Mutating a nanobody against the CUB domain of nas-29

The site on the CUB domain of the Caenorhabditis elegans zinc metalloproteinase nas-29 posed a problem of mixed chemistry. Its strands carried isoleucines and valines among charged residues, and its loops were rich in glutamate and threonine, so a binder had to cover hydrophobic surface while accommodating the polar groups around it. All structures and binding outcomes here were computed, and none was measured.

Target sequence: CGGYLNAEETTRRFDITIRQSTTTRSKTCVYHIKAPEGKRIIIDILKIDSKCIEGCWQDGLELKMKKDFRPVGYRFCCPESSRRKVISEGNMVPFMVFSKEHDFSVSFEYSFVST

Starting nanobody: ELQLVESGGGLVQAGGSLTVSCAASGFDVDDAFVGWSRQAPGKERELVAMILDNGNLFYADTVEGRFTISRDNAKNTLYLQMNSLKPEDTAMYYCVALIQRRSGGAWAYLPYWGQGTQVTVSG

Predicted starting complex, target first:
């Protein structure tokens, strides 16, 4: 899992499901969404299926929406995060999908825009 | 026809406050991402504040804690309340709306801009 995704002016969809089994252990998948220089990335979270543990420390989606990637990003792991829309500061959004012990799935749409 | 018309700019002393307004027509401000960008002389345009979804707001680091974005859906108007103004806040302030439209069989967010209102902070 993991890799680079190119945002386009028109909407693209991202889906991932991490399932836990007796042979599957803690998993982290790292991605980067990239847009052309000077563009920002809009992300629209469509659906999250998770245990919704406070603080999202066991499973979730982490989006690094600021230009400074060093701090922990915005974390989403609960159904009320659906239909949340966020816009990036720069033209790249590092994100990770992680699950330590429980199944986790997320669907979101992404595109780039000028501001 | 979509239109965004800014007003309320002017001259203000450092440390003062000012509110700029953006009257929208041709779309509803609650159906789009709406916000404020600014451009100072010799600098690139900078997104200052934006309403992202119900209850979520974006602010640039340079204005967080000082500026407040809001909207009045009945008047179809967007506001930016600017407090503790600094000379560095001097810029042309533009209202922007990101409206989802169908283009070539797919959806895209397209930006729409007003003509701008000048804010000048002296002192």
């Amino acid at each position: 899992c993991g890799g680079y995704l190119n945002a386009e002016e028109t909407t693209r969809r991202f889906d991932i499901t991490i399932r836990q089994s007796t042979t599957t252990r803690s998993k982290t998948c790292v991605y980067h969404i990239k847009a052309p220089e000077g563009k920002r990335i809009i992300i629209d979270i469509l659906k999250i299926d998770s245990k919704c543990i406070e603080g999202c420390w066991q499973d979730g989606l982490e989006l690094k929406m600021k230009k400074d990637f060093r701090p922990v990003g915005y974390r989403f792991c609960c159904p009320e995060s659906s239909r949340r829309k966020v816009i990036s500061e720069g033209n790249m959004v590092p994100f990770m999908v992680f699950s330590k012990e429980h199944d986790f799935s997320v669907s979101f749409e992404y595109s780039f825009v000028s501001t | 026809e979509l239109q965004l018309v800014e007003s309320g700019g002017g001259l203000v002393q450092a440390g003062g406050s000012l509110t700029v307004s953006c009257a929208a027509s041709g779309f509803d401000v609650d159906d789009a991402f709406v916000g404020w960008s600014r451009q100072a002389p010799g600098k690139e345009r900078e997104l200052v504040a934006m309403i992202l979804d119900n209850g979520n707001l974006f602010y640039a680091d340079t204005v967080e804690g000082r500026f407040t974005i809001s909207r009045d859906n009945a008047k179809n108007t967007l506001y930016l309340q600017m407090n503790s103004l600094k000379p560095e806040d001097t810029a042309m302030y533009y209202c922007v709306a990101l409206i989802q439209r169908r283009s070539g069989g797919a959806w895209a967010y397209l930006p729409y801009w007003g003509q701008g209102t000048q804010v000048t902070v002296s002192g």

Numbering ran sequentially along each chain, without an antibody scheme. Initially, the nanobody's Phe33 (CDR1) and Leu52 (CDR2) rested on the target's strands, CDR3 ran beside target residues Glu9 to Thr11, and the framework met the target's Thr115. Every mutation was made in the template, the best nanobody so far.

The first mutant, with tryptophan in place of Asp53 and tyrosine in place of Asn56, was a poorer predicted binder. Both CDR2 positions had only grazed the target. The tryptophan now lay against target residues Arg84, Lys85 and Val86, and the tyrosine reached the target's Tyr74. These added contacts did not explain the loss.

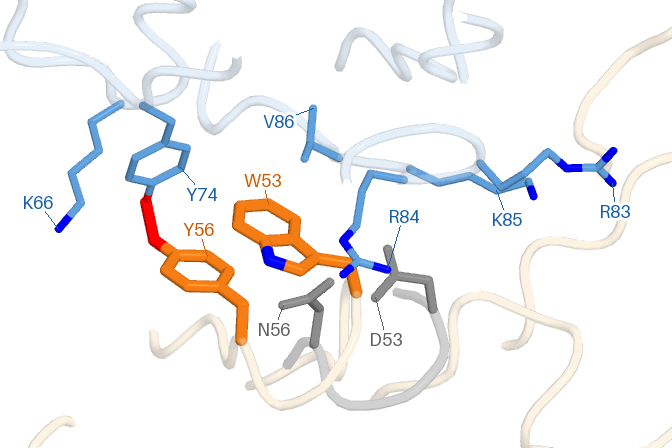
Tryptophan in place of Asp53 and tyrosine in place of Asn56 near target Tyr74 and Arg84 to Val86, with old side chains gray, new ones orange and target residues blue. Dashes in these pictures mark polar contacts in a single prediction; the text follows the consensus of the predictions, so the two can differ.

Arginine in place of Leu52, with valine in place of Ala108, gave a large predicted loss. Leu52 had covered the target's Ile87, and Ala108 its Glu9 and Thr10, but the mutant could not be placed reliably. A charge facing isoleucine was a plausible cause.

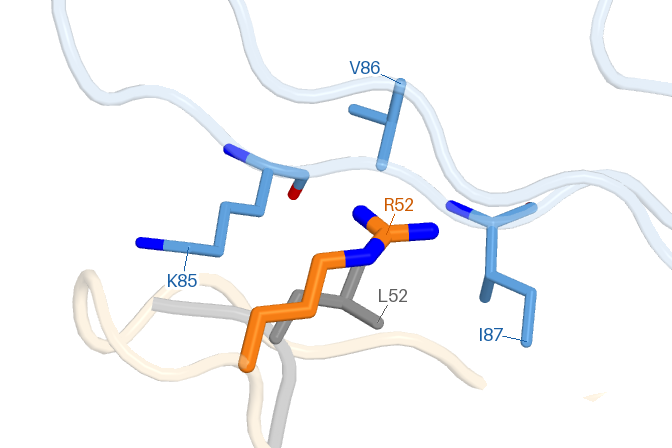
Arginine in place of Leu52, overlaid on the template's pose beside target Lys85, Val86 and Ile87.

With threonine in place of Leu98 and leucine in place of Gln100, the modelled interface deteriorated sharply, leaving no dependable pose. Leu98 had contacted the target's Val113 and Thr115, whereas Gln100 only brushed its Thr11, so losing the leucine's hydrophobic bulk may have mattered more.

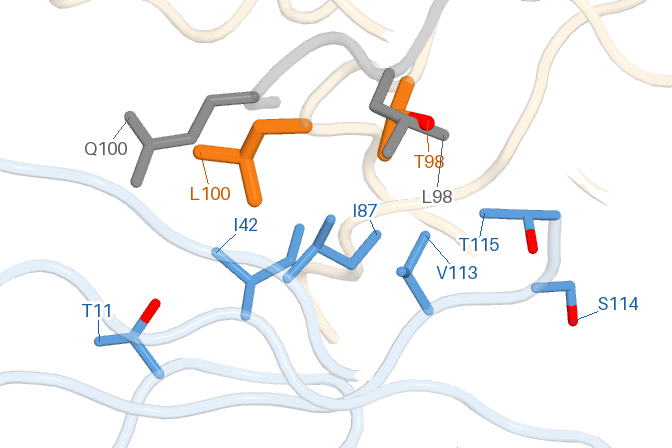
Threonine in place of Leu98 and leucine in place of Gln100, overlaid on the template's pose near target Thr11, Val113 and Thr115.

Glutamine in place of Leu52 and lysine in place of Ala108 were predicted to impair binding. The lysine kept alanine's contacts and added a salt bridge to the target's Glu9, but the glutamine hardly reached its Ile87. The ion pair apparently could not offset the lost hydrophobic packing.

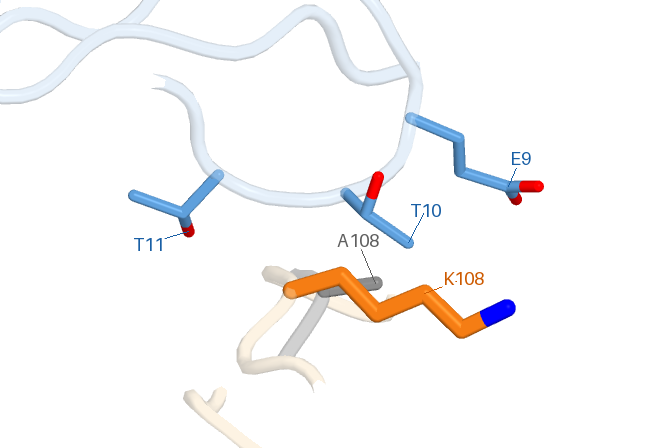
Lysine in place of Ala108 beside target Glu9, Thr10 and Thr11.

Glutamate in place of Phe33, with tyrosine in place of Asn56, made a far poorer predicted binder. No credible complex emerged. Phe33 had leaned on the target's Ile42 and Lys85, and stripping water from a carboxylate beside that isoleucine probably cost more than the lysine could repay.

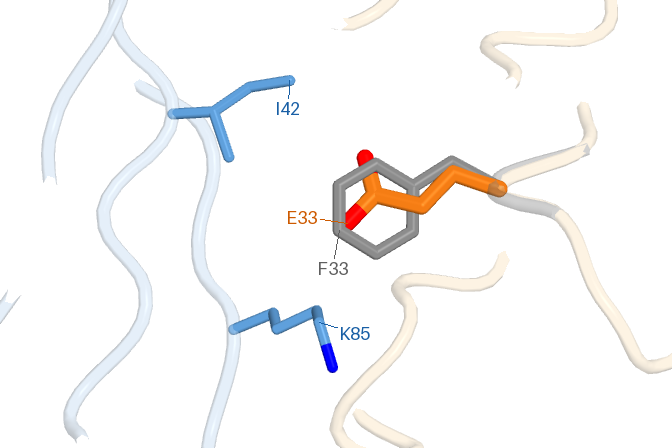
Glutamate in place of Phe33, overlaid on the template's pose beside target Ile42 and Lys85.

Glutamate in place of Phe33, now with tryptophan in place of Asn56, also brought a large predicted loss and an uncertain pose. Asn56 had been peripheral, so suspicion fell on the shared glutamate, although it was never tested alone.

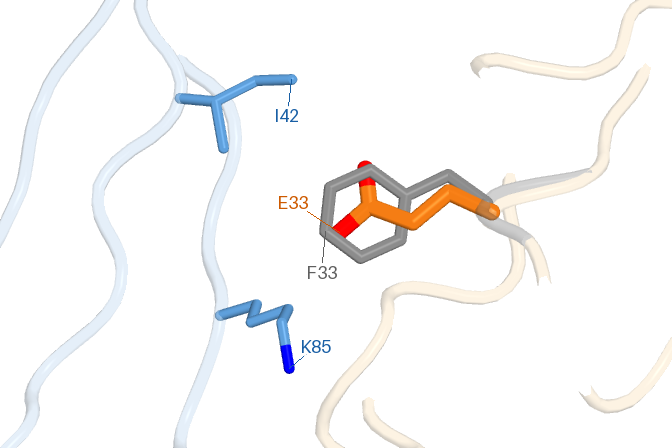
Target Ile42 and Lys85 with glutamate in place of Phe33, superimposed on the template's pose.

Isoleucine in place of Phe33 and asparagine in place of Pro111 left predicted binding about the same. Contact with the target's Ile42 and Lys85 thinned at position 33, and position 111 stayed marginal. New CDR2 contacts with the target's Lys85 and Ile87 may have compensated. The starting design remained the template.

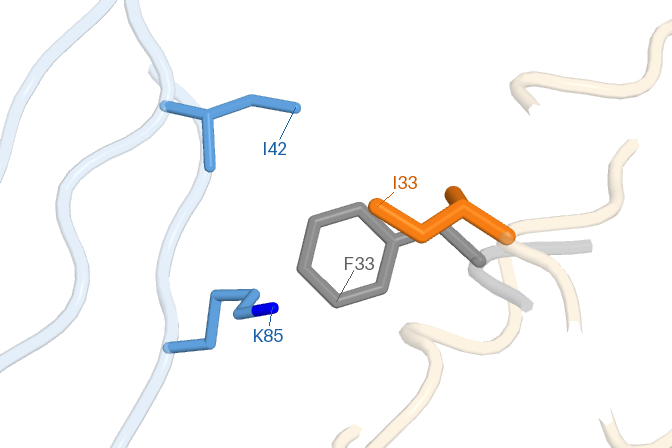
Isoleucine in place of Phe33 beside target Ile42 and Lys85.

Arginine in place of both Ala106 and Trp107 produced a predicted gain. Alanine had simply rested on the target's Thr10. Arg106 added hydrogen bonds to that threonine and the target's Thr11 backbone, plus a salt bridge to its Glu8, despite lying near its Arg12. Arg107 kept the backbone pairing with target Thr11 and formed a salt bridge to target Glu109. Matching these acidic residues probably helped, and this mutant became the template.

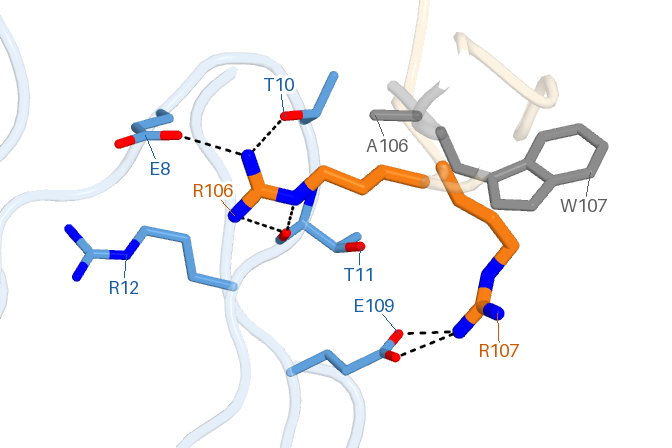
Arginine in place of Ala106 and Trp107 among target Glu8, Thr10, Thr11, Arg12 and Glu109.

Valine in place of Gly55 and tyrosine in place of Phe58 were predicted to improve binding. Position 55 made no lasting contact before or after. Phenylalanine had lain against the target's Glu89, whereas tyrosine covered its Ile87 too, and the nanobody's Leu52 gained contact with target Lys85 and Val86. CDR2 seemed better seated, though neither mutation could be credited alone. Both were carried forward.

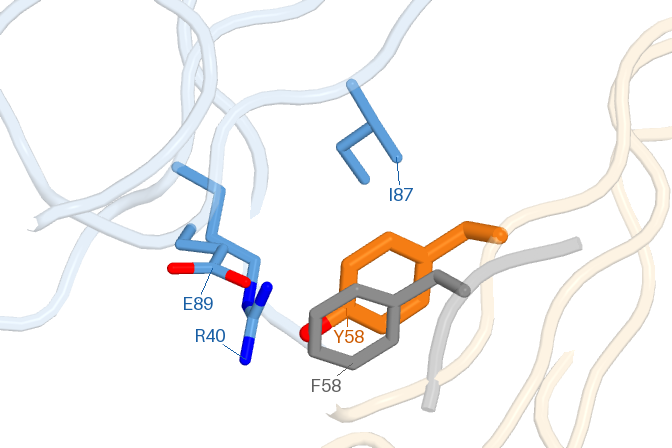
Tyrosine in place of Phe58 near target Arg40, Ile87 and Glu89.

Tryptophan in place of Leu52, with valine in place of Ala108, made little predicted difference. Tryptophan preserved the packing on target residues Lys85 to Ile87 and hydrogen-bonded to that lysine's backbone. However, position 108 lost the target's Thr10 and the nanobody's Tyr58 left target Ile87, suggesting an even trade. The template was unchanged.

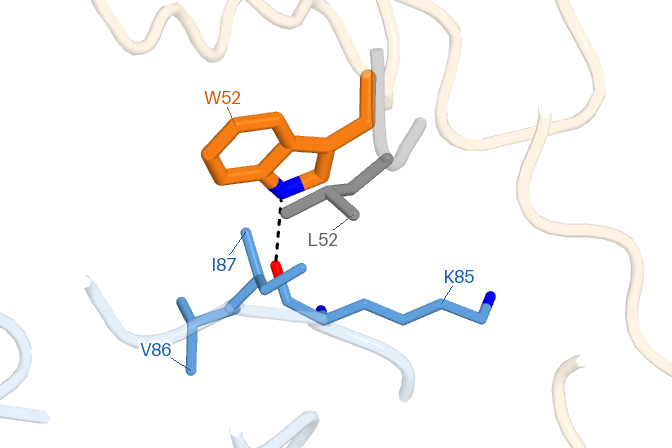
Tryptophan in place of Leu52 beside target Lys85, Val86 and Ile87.

A predicted loss followed from isoleucine in place of Val34 and arginine in place of Ala108. Arginine retained alanine's packing and added a salt bridge to the target's Glu9, while position 34 had no steady contact in either form. The contacts left this result unexplained.

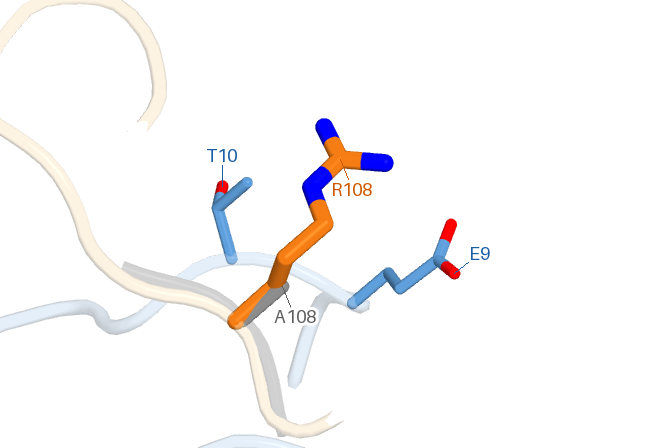
Arginine in place of Ala108 beside target Glu9 and Thr10.

Asparagine in place of Ser103, again with arginine in place of Ala108, was predicted to bind about as well as the template and was not kept. Asparagine engaged the target's Thr10 more fully than serine had, and the salt bridge to its Glu9 reappeared, still without net benefit.

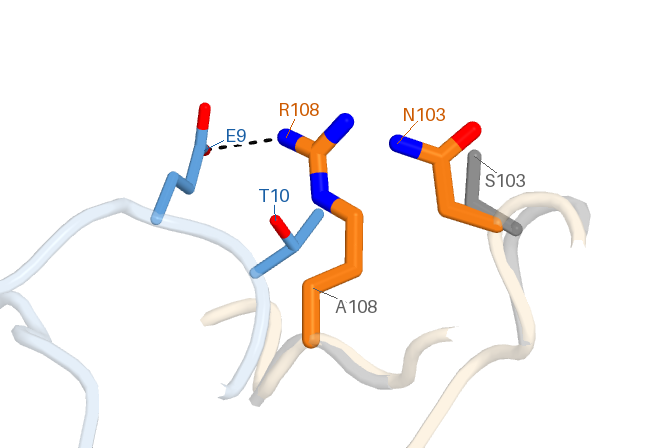
Asparagine in place of Ser103 and arginine in place of Ala108 near target Glu9 and Thr10.

With glutamate in place of Leu57 and isoleucine in place of Arg106, the modelled interface deteriorated greatly. Isoleucine still touched the target's Thr10 but could neither hydrogen-bond to it nor pair with its Glu8. Position 57 remained without steady contact, yet CDR2 lost packing on target residues Lys85 to Ile87, so either mutation could have contributed.

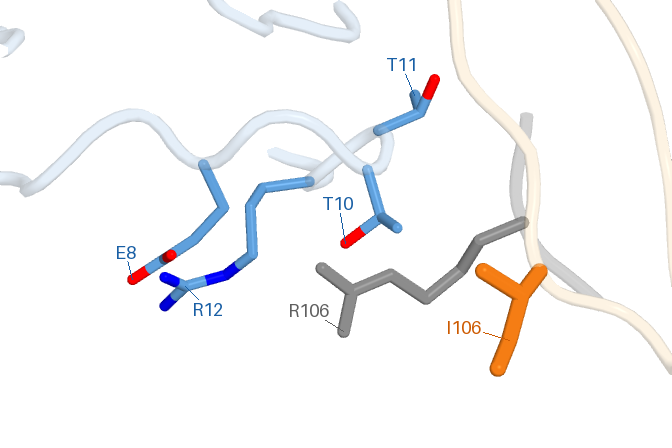
Isoleucine in place of Arg106 among target Glu8, Thr10, Thr11 and Arg12.

Tryptophan in place of Asp53 and arginine in place of Asn56 made a much poorer predicted binder. Tryptophan settled on the target's Lys85 and Val86, while the nanobody's Leu52 lost those same residues and its Tyr58 lost target Ile87. The bulky ring may have disturbed its neighbours. Arginine found no stable partner, perhaps repelled by this basic strand.

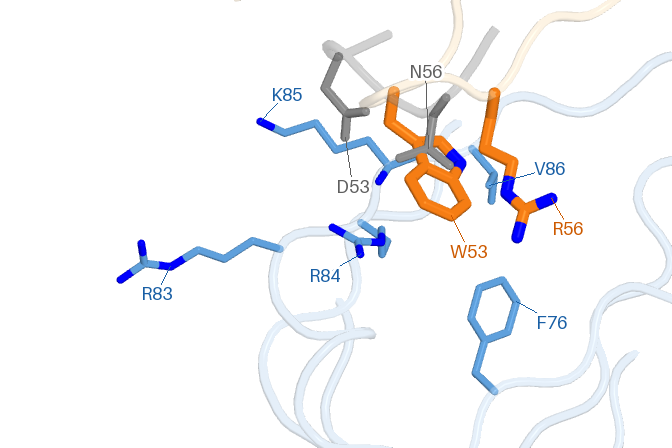
Tryptophan in place of Asp53 and arginine in place of Asn56 near target Arg83 to Val86.

Threonine in place of Arg106 and serine in place of Arg107 gave a predicted loss. The backbone pairing with target Thr11 survived, but the salt bridges to target Glu8 and Glu109 vanished, as did some contacts with target Ser114 and Thr115. Short, neutral side chains apparently could not stand in for both arginines.

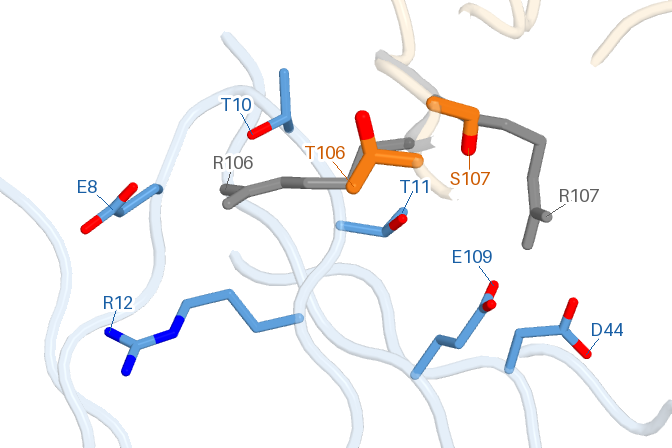
Threonine in place of Arg106 and serine in place of Arg107 near target Glu8, Thr11 and Glu109.

Predicted binding held roughly steady with glutamate in place of Asp31 and valine in place of Phe33, and neither was adopted. Position 31 stayed out of the interface. Valine only skimmed the target's Ile42 and Lys85, as isoleucine had, suggesting that a nonpolar residue sufficed without the ring.

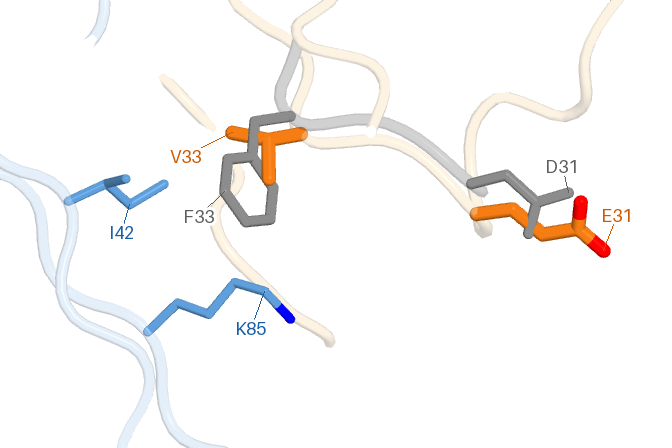
Glutamate in place of Asp31 and valine in place of Phe33, with target Ile42 and Lys85.

Glutamine in place of Val96 and threonine in place of Arg107 were predicted to be about neutral, so the template stood. Position 96 still only grazed the target's Thr115. Threonine lost the salt bridge to target Glu109 but kept the backbone hydrogen bonds to target Thr11, implying that Arg106 was the more important arginine.

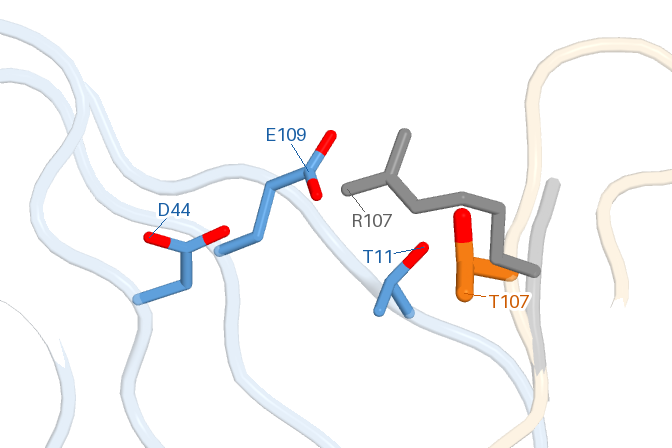
Threonine in place of Arg107 near target Thr11, Asp44 and Glu109.

The best design overall carried Val55, Tyr58, Arg106 and Arg107. It was a far better predicted binder than the start, with an interface modelled at moderate confidence.

Final nanobody: ELQLVESGGGLVQAGGSLTVSCAASGFDVDDAFVGWSRQAPGKERELVAMILDNVNLYYADTVEGRFTISRDNAKNTLYLQMNSLKPEDTAMYYCVALIQRRSGGRRAYLPYWGQGTQVTVSG

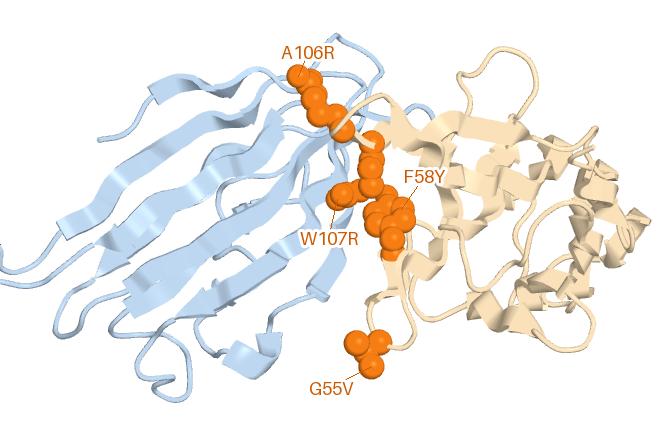
The whole final complex, with the target pale blue, the nanobody pale orange and the mutated side chains as orange spheres.

The predictions favored hydrophobic cover on the target's strands: a nonpolar residue at nanobody position 33 facing target Ile42, leucine or tryptophan at 52 over target Lys85 to Ile87, and leucine at 98 against target Val113. Tyrosine at 58, introduced with valine at 55, extended that cover, while the framework's Ser37, Arg45, Leu47 and Trp113 held the target's Thr115. In CDR3, the predictions favored arginine at 106 for target Glu8 and Thr10, with backbone pairing at 107, where the side chain seemed less critical. Alanine sufficed at 108, and bridging from there to target Glu9 never accompanied a gain. Judging from paired mutations, the changes to avoid were glutamate at 33, arginine or glutamine at 52, tryptophan at 53 alongside a large residue at 56, a small polar residue at 98, and removal of the arginine at 106.